The target was a GyrI-like domain-containing protein from Dyadobacter.

Target sequence: MTTEPKIEFLEAEPYVAIRQKVSMAEIPTVLPPLISEVFIWMGKENIEGNGAPFFRYLSMDEHSNLIVDVGVPTKTKVNGDNRIISRAFPEGDYAVLTFTGDYKNLRQAHISLDEWIIQNGYKDRGVMDDGELVGCRVELYVSDPAAEPEPEKWVTELCILIEKA

Starting nanobody (VHH), numbered sequentially along the chain: QVQLVESGGGLVQAGGSLRLSCAASGSLLSNYTMGWYRQAPGKQRELVAAIKWGGIIDYADSVKGRFTISRDNAKNTVYLQMNSLKPGDTAVYYCNLKRYRLGRSTDYWGQGTQVTVSS

Predicted structure:
Amino acid sequence: MTTEPKIEFLEAEPYVAIRQKVSMAEIPTVLPPLISEVFIWMGKENIEGNGAPFFRYLSMDEHSNLIVDVGVPTKTKVNGDNRIISRAFPEGDYAVLTFTGDYKNLRQAHISLDEWIIQNGYKDRGVMDDGELVGCRVELYVSDPAAEPEPEKWVTELCILIEKA
Amino acid sequence: QVQLVESGGGLVQAGGSLRLSCAASGSLLSNYTMGWYRQAPGKQRELVAAIKWGGIIDYADSVKGRFTISRDNAKNTVYLQMNSLKPGDTAVYYCNLKRYRLGRSTDYWGQGTQVTVSS
Repeated sequence: MTTEPKIEFLEAEPYVAIRQKVSMAEIPTVLPPLISEVFIWMGKENIEGNGAPFFRYLSMDEHSNLIVDVGVPTKTKVNGDNRIISRAFPEGDYAVLTFTGDYKNLRQAHISLDEWIIQNGYKDRGVMDDGELVGCRVELYVSDPAAEPEPEKWVTELCILIEKA
Repeated sequence: QVQLVESGGGLVQAGGSLRLSCAASGSLLSNYTMGWYRQAPGKQRELVAAIKWGGIIDYADSVKGRFTISRDNAKNTVYLQMNSLKPGDTAVYYCNLKRYRLGRSTDYWGQGTQVTVSS
């Protein structure tokens, strides 16, 4: 179940994350444990989070490996360390869609949002990160799956940074 | 849309206990950070306790060890067990649900329930 996509202007928002290189097949096993690692680090550093955890898909290399920030938004910009980085979601226009259901159906939600973006005359927008052009495609895990045993009730927000094509 | 109804407040002697309840309708608790806030006369509203994503629980220093926040997702209800109550705990207690969306959040508040601790 998805909401109708819309465009929203979002201000920049700081986050902390682990930046992980991963293949598509590795996503379900490698990325979710990193959420716990980030929360544990934030507890040790006395850093207050500002929302639900997310995956930000930055890029894909020539070998189909993805670069993903697995992170948690913070109320203010904080310093990271050699494993936890500090970044921000770029300010700008985002195509936004809310999906309710099992994560196995997120691929179709991404396809639907991508089609909507093209049909409405937009494209993914790149931004510079340490000299590399990267994107901002975000899966925000609104529902805590540990607190909701029925996957069909899980809420995920998709946000893609866009610009006019 | 989302409605929150607090109950369980009242008058209690110092050292006593109360259990506050907050029944939510119109949405599921699993989609929110859940919190209890309180406001004493002439003071600002302050956080008392919260359950965050992943079951992370925060308490205000003034209530740590005395208060326990919990939830029952099947009943869509959040609780605050208040033990060893002090006159300084006298306040209106508000239930809060915060839904986070990228770059913004939405808060829902209950009407509040009065807790009065007599010395």

All structures and binding outcomes described here were predicted by computation, and none was measured.

## Trial 1: position 99

Replacing the binder's CDR3 residue Arg99 with Tyr was predicted to weaken binding greatly. The arginine had only grazed target Thr98, Val142 and Val155, yet the variant could not be placed reliably on the target. Such faint contacts did not explain the loss, and the starting design remained the parent.

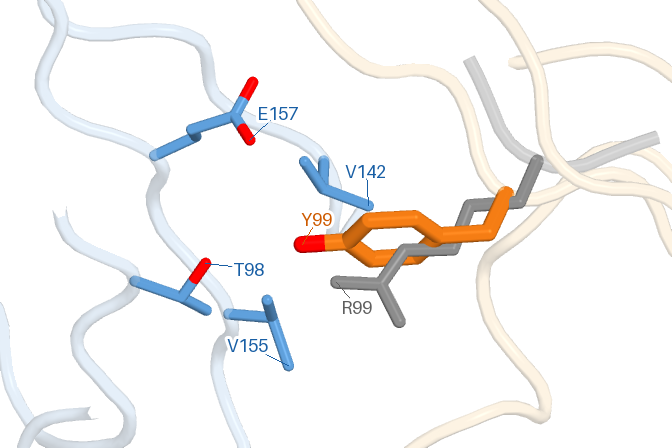
Arg99 to Tyr beside target Thr98, Val142, Val155 and Glu157, with the old side chain gray, the new one orange and target residues blue. Dashes in these pictures mark polar contacts in a single prediction; the description keeps to bonds found in a majority of the models.

## Trial 2: position 57

With Ile57 to Leu in CDR2, computed binding went up. Neither isomer made lasting contact with the target, so any benefit was presumably indirect, perhaps through the conformation of CDR2. This variant became the parent.

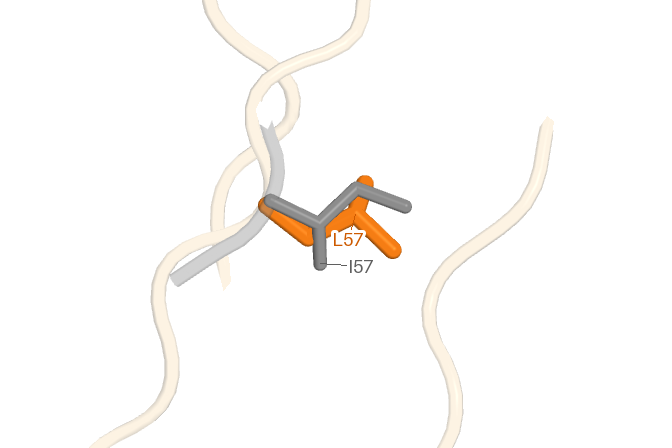
Ile57 to Leu, with no target residue near enough to be drawn.

## Trial 3: position 100

Tyr100 to Trp, in CDR3, was computed to be unfavorable. Both rings lay against Asn50 and Gly51 in a target loop, so the larger indole found no new partner. It may have fitted this surface less well, although the contacts showed no clear cause. Tyr100 was retained.

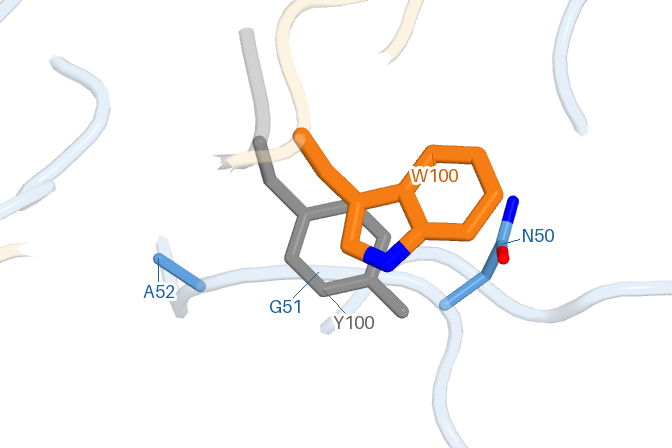
Tyr100 to Trp beside target Asn50, Gly51 and Ala52.

## Trial 4: positions 28, 32 and 58

Leu28 to Ser and Tyr32 to Phe in CDR1, together with Asp58 to Glu in CDR2, were predicted to strengthen binding. Leu28 had rested against target Lys153, whereas the small, polar serine only brushed target Glu148. Binder positions 32 and 58 had no persistent target partner before or after. The contacts did not account for the gain, and no single replacement could be credited. All three joined Leu57 in the parent.

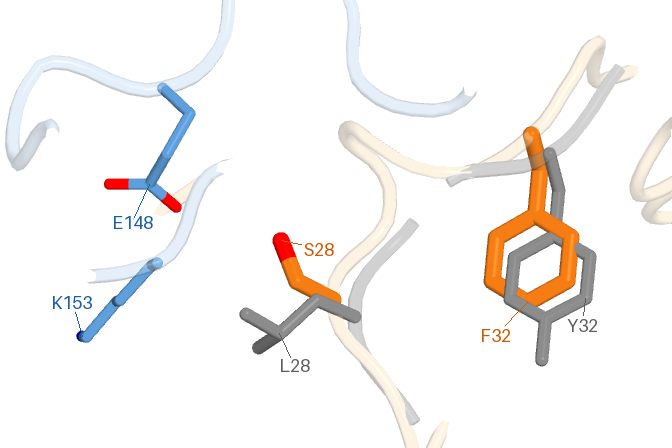
Leu28 to Ser and Tyr32 to Phe, with target Glu148 and Lys153.

## Trial 5: position 53

Computed binding fell sharply when CDR2 Trp53 was changed to Ala. The tryptophan had packed against target Ile35, Phe39, Ala52, Pro53, Ser143, Asp144 and Pro145, and hydrogen-bonded to the backbone of target Tyr141 and Ser143. A methyl group can neither fill that space nor donate a hydrogen bond, which probably explains why no dependable complex was obtained. The parent was unchanged.

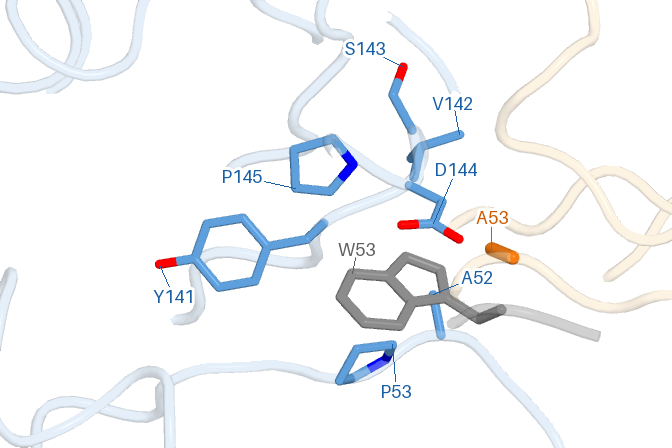
Trp53 to Ala, overlaid on the parent's pose, with target Ala52, Pro53 and Tyr141 through Pro145.

## Trial 6: positions 55, 102 and 104

The combination of Gly55 to Ala in CDR2 with Leu102 to Phe and Arg104 to Ile in CDR3 was computed to be highly unfavorable. In the parent, Gly55 lightly touched target Asp144, Leu102 sat against target Leu10, Phe89, Val138 and Cys159, and Arg104 formed salt bridges with target Glu8 and Glu157. Isoleucine cannot pair with these acids, but the variant's binding mode was uncertain and the three effects could not be separated. None was kept.

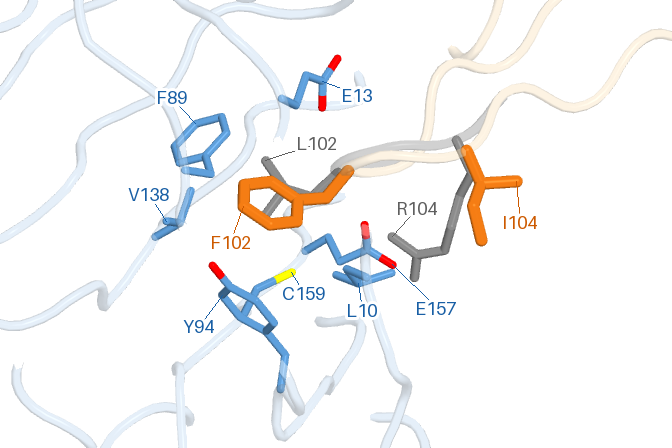
Leu102 to Phe and Arg104 to Ile, with target Leu10, Glu13, Phe89, Tyr94, Val138, Glu157 and Cys159.

## Trial 7: position 100

Tyr100 to Gln lowered computed binding and was discarded. Glutamine still met target Asn50 and Gly51, but the binder's Trp53 lost contact with target Ile35. Taken with the tryptophan variant, this suggested that a flat ring of tyrosine's size suited the target loop better than a larger ring or a flexible amide.

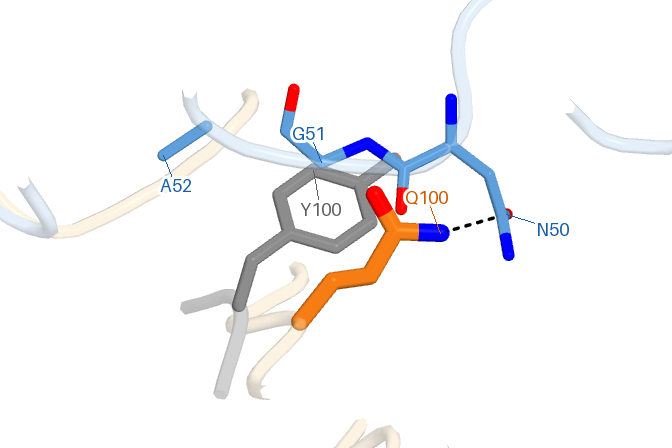
Tyr100 to Gln beside target Asn50, Gly51 and Ala52.

## Trial 8: positions 31, 54 and 101

Asn31 to Asp (CDR1), Gly54 to Glu (CDR2) and Arg101 to Lys (CDR3) were jointly predicted to weaken binding. Asp31 preserved the hydrogen bond to target Ser143. Glu54 kept the backbone bond to target Asp144, while adding a hydrogen bond to target Ser36 and packing against target Phe39. Lys101 no longer lay near the like charge of target Lys6, but lacked arginine's salt bridges to target Glu8 and Glu157. The binder's Trp53 also lost its contact with target Ile35 and its bond to the Ser143 backbone. These losses may have outweighed the additions, and the parent stood.

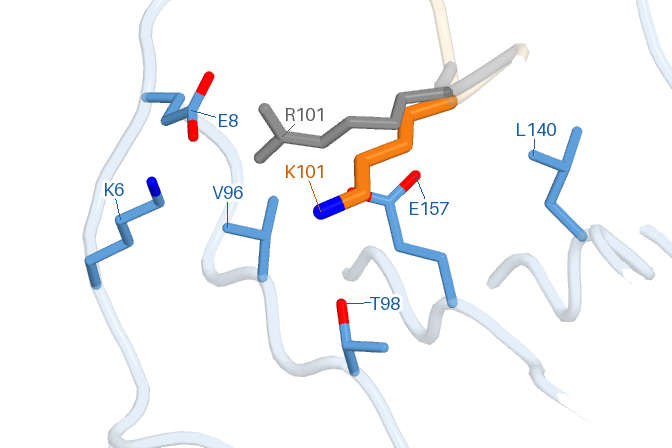
Arg101 to Lys among target Lys6, Glu8, Val96, Thr98, Leu140 and Glu157.

## Trial 9: positions 56, 100 and 104

Ile56 to Leu in CDR2, with Tyr100 to Asp and Arg104 to Tyr in CDR3, brought a large drop in computed binding. No credible placement emerged. The original side chains had engaged target Phe39, the Asn50–Gly51 loop and the Glu8/Glu157 pair, respectively. Making CDR3 more negative opposite acidic target strands was a plausible cause, though not an isolated one. The set was dropped.

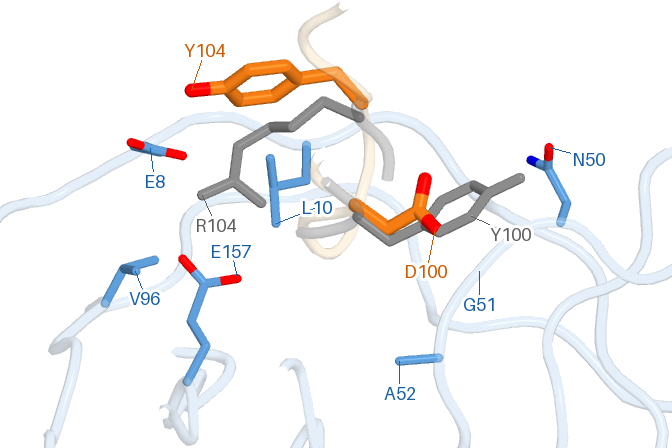
Tyr100 to Asp and Arg104 to Tyr, with target Glu8, Leu10, Asn50, Gly51, Ala52, Val96 and Glu157.

## Trial 10: positions 31, 101 and 102

Binding was predicted to be much weaker with Asn31 to Thr, Arg101 to Ser and Leu102 to Phe. Thr31 exchanged the hydrogen bond to target Ser143 for packing against target Val142 and Val155. Phe102 kept leucine's contacts and also reached target Tyr94. The short, neutral Ser101 gave up the salt bridges to target Glu8 and Glu157, and the binder's Arg104 lost its own bridge to Glu157. Added nonpolar contact apparently failed to offset the lost polar pairing. The parent was retained.

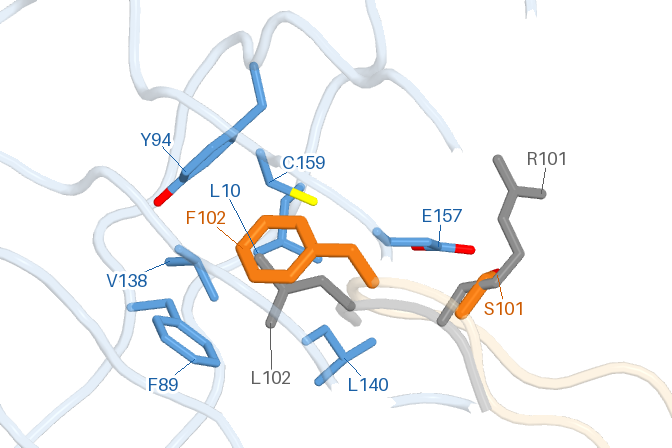
Arg101 to Ser and Leu102 to Phe, with target Leu10, Phe89, Tyr94, Val138, Leu140, Glu157 and Cys159.

## Trial 11: position 53

Trp53 to Tyr was computed to be strongly unfavorable and was not adopted. Tyrosine preserved the hydrogen bonds to the target backbone and much of the packing, but missed Ile35 and Pro145 in the target's helices. Binder Ile56 also parted from target Phe39, and binder Arg99 from target Val142. The site seemed to require the full breadth of the indole, beyond aromaticity and a hydrogen-bond donor.

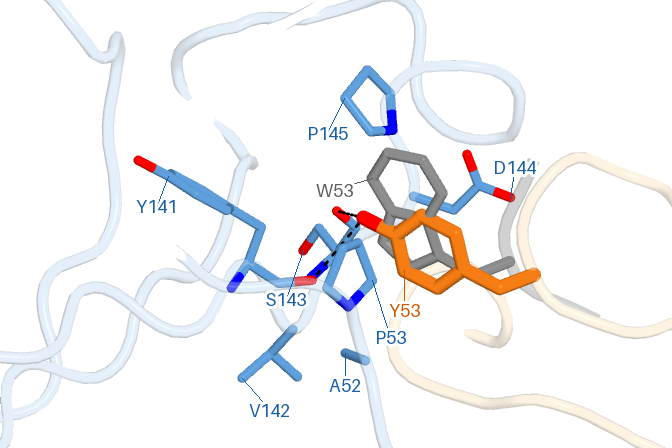
Trp53 to Tyr with target Ala52, Pro53 and Tyr141 through Pro145.

## Trial 12: positions 56, 100 and 103

When Ile56 to Leu and Tyr100 to Asp were combined with Gly103 to Asp in CDR3, computed binding went down steeply. Leu56 still touched target Phe39, but Asp100 met only Asn50 of the target loop. Asp103 kept the backbone bond to target Glu13, packed against target Leu10 and Glu11, and hydrogen-bonded to the Glu11 backbone. However, binder Leu102 lost its backbone bond to target Glu157, and binder Ser30 left target Glu148. Added negative charge near the target's glutamates may have contributed. None of the three was carried forward.

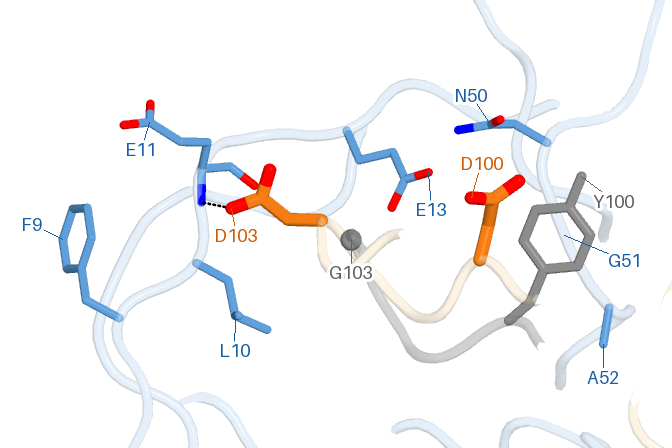
Tyr100 to Asp and Gly103 to Asp, with target Phe9, Leu10, Glu11, Glu13, Asn50, Gly51 and Ala52.

## Trial 13: position 55

Gly55 to Pro was predicted to weaken binding substantially. Glycine's marginal contact with target Asp144 disappeared, as did the packing of binder Trp53 against target Ile35. Proline restricts backbone geometry and may have distorted the CDR2 turn that presented the tryptophan. Gly55 stayed in the parent.

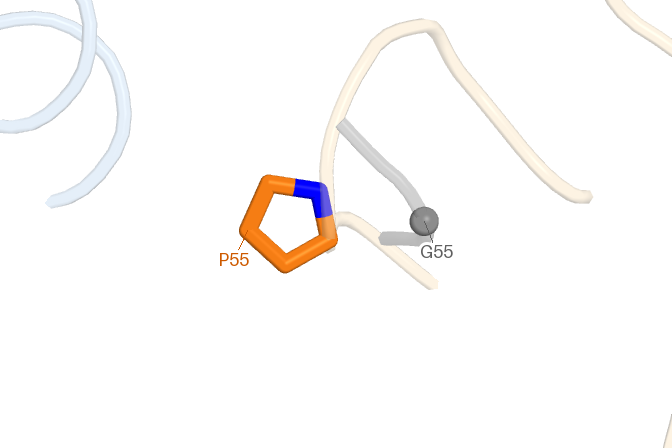
Gly55 to Pro, with no target residue within drawing range.

## Trial 14: position 102

A large decrease in computed binding followed Leu102 to Tyr. The tyrosine kept the backbone bond to target Glu157 and contact with target Cys159, but left target Leu10, Phe89 and Val138 for Glu8 and Val96. The binder shifted, forming new contacts through its Asn31, Arg104 and Ser105, while its Ser30 lost hold of target Asp144, Ala147 and Glu148. Since phenylalanine had stayed in the original pocket in trial 10, the hydroxyl was probably what this nonpolar site could not accommodate. Leu102 was kept.

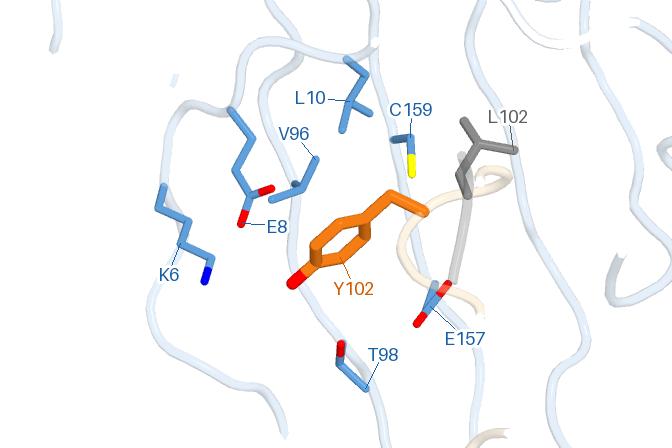
Leu102 to Tyr with target Lys6, Glu8, Leu10, Val96, Thr98, Glu157 and Cys159.

## Trial 15: positions 56, 102 and 103

Ile56 to Met, Leu102 to Gly and Gly103 to Leu together were computed to be very unfavorable, leaving the complex poorly defined. Glycine removed the side chain that had occupied the pocket of target Leu10, Phe89, Val138 and Cys159, and moving leucine one position along seemed no substitute. Disturbance of the parent's contacts from Gly103 to target Glu13, or from Ile56 to target Phe39, could also have mattered. The variant was set aside.

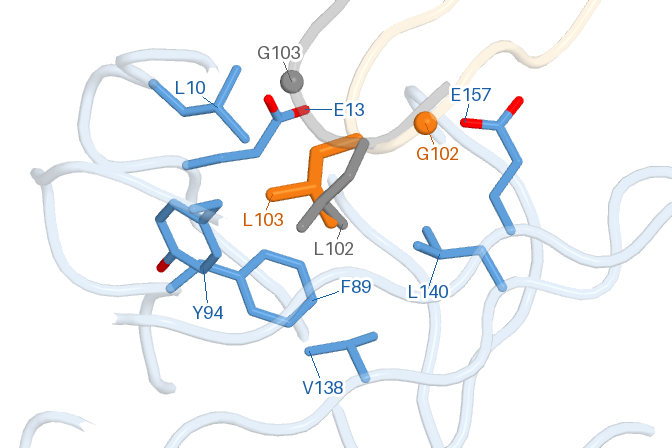
Leu102 to Gly and Gly103 to Leu, with target Leu10, Glu13, Phe89, Tyr94, Val138, Leu140 and Glu157.

## Trial 16: position 30

Changing CDR1 Ser30 to Met reduced computed binding severely. The serine had nestled against target Ala147 and Glu148, with its backbone hydrogen-bonded to that of target Asp144. The variant had no trustworthy bound arrangement, possibly because the long methionine obstructed this close approach. The parent kept Ser30.

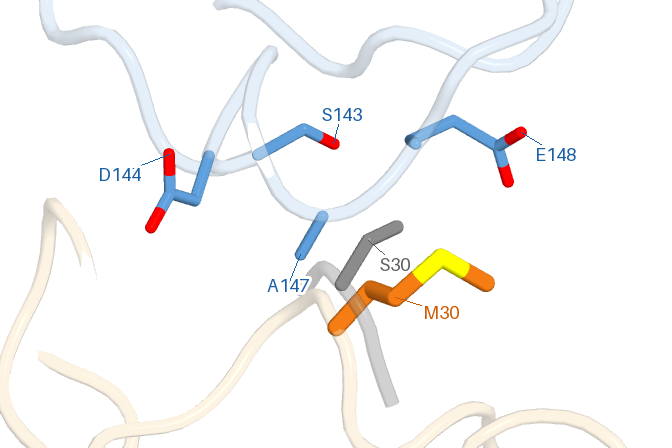
Ser30 to Met beside target Ser143, Asp144, Ala147 and Glu148.

## Trial 17: position 53

Trp53 to Val was predicted to weaken binding drastically and was rejected. As with alanine, no reliable complex was found. Valine is hydrophobic, but it was probably too short to span the site from target Ile35 to Pro145, and its side chain cannot hydrogen-bond to the target backbone.

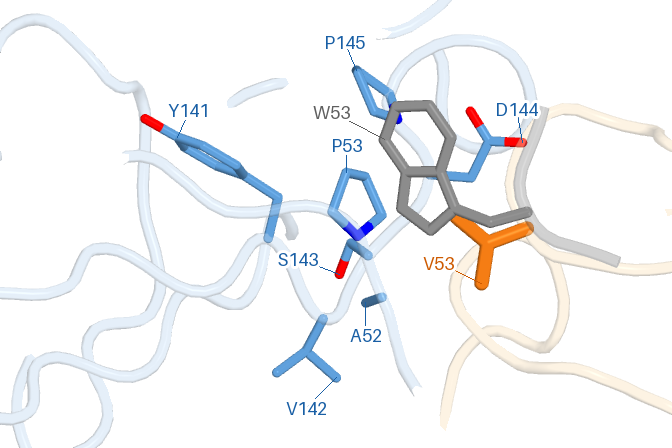
Trp53 to Val, superposed on the parent's pose, with target Ala52, Pro53 and Tyr141 through Pro145.

## Trial 18: position 99

Arg99 to Tyr, now made in the parent carrying Ser28, Phe32, Leu57 and Glu58, raised computed binding and was kept. Both arginine and tyrosine packed against target Val142, a nonpolar partner that could suit a ring. Because the same replacement had been strongly unfavorable in trial 1, its predicted effect appeared to depend on the intervening changes, in a way the contacts did not reveal.

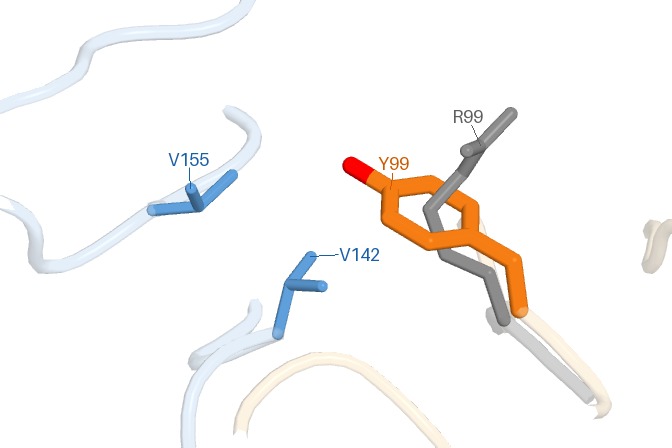
Arg99 to Tyr beside target Val142 and Val155.

## Final design and target preferences

The best design carried Leu28 to Ser, Tyr32 to Phe, Ile57 to Leu, Asp58 to Glu and Arg99 to Tyr. Its computed binding was far above that of the starting nanobody, and its interface was predicted with confidence.

Final sequence: QVQLVESGGGLVQAGGSLRLSCAASGSSLSNFTMGWYRQAPGKQRELVAAIKWGGILEYADSVKGRFTISRDNAKNTVYLQMNSLKPGDTAVYYCNLKYYRLGRSTDYWGQGTQVTVSS

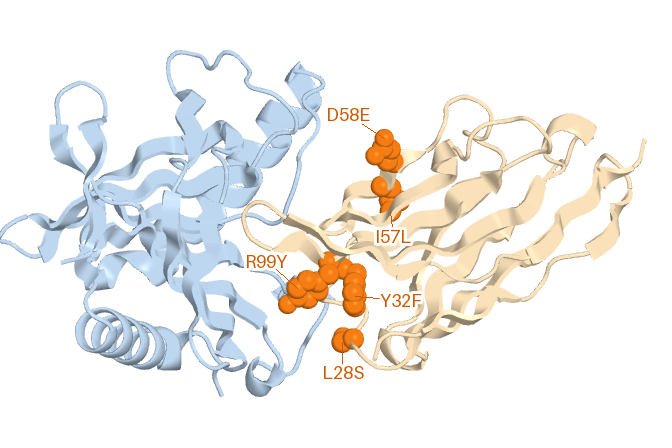
The final complex, with the target pale blue, the binder pale orange and side chains that differ from the start as orange spheres.

The predictions favored two anchors on the binder: tryptophan at 53, combining broad packing with hydrogen bonds to the target backbone, and leucine at 102, in the nonpolar pocket around target Leu10 and Phe89. Around these, they favored a small serine at binder position 30, glycine at 55 and tyrosine at 100. Arginines at binder positions 101 and 104, facing target Glu8 and Glu157, also appeared preferable, as did Asn31, Gly54, Ile56 and Gly103, although these were only changed in combinations. Gains came at peripheral binder positions, with Tyr99 favored only in the later background. The changes to avoid, on these predictions, were a smaller side chain at 53, tyrosine at 102, methionine at 30, proline at 55, and combinations that removed positive charge from CDR3 or added acids to it.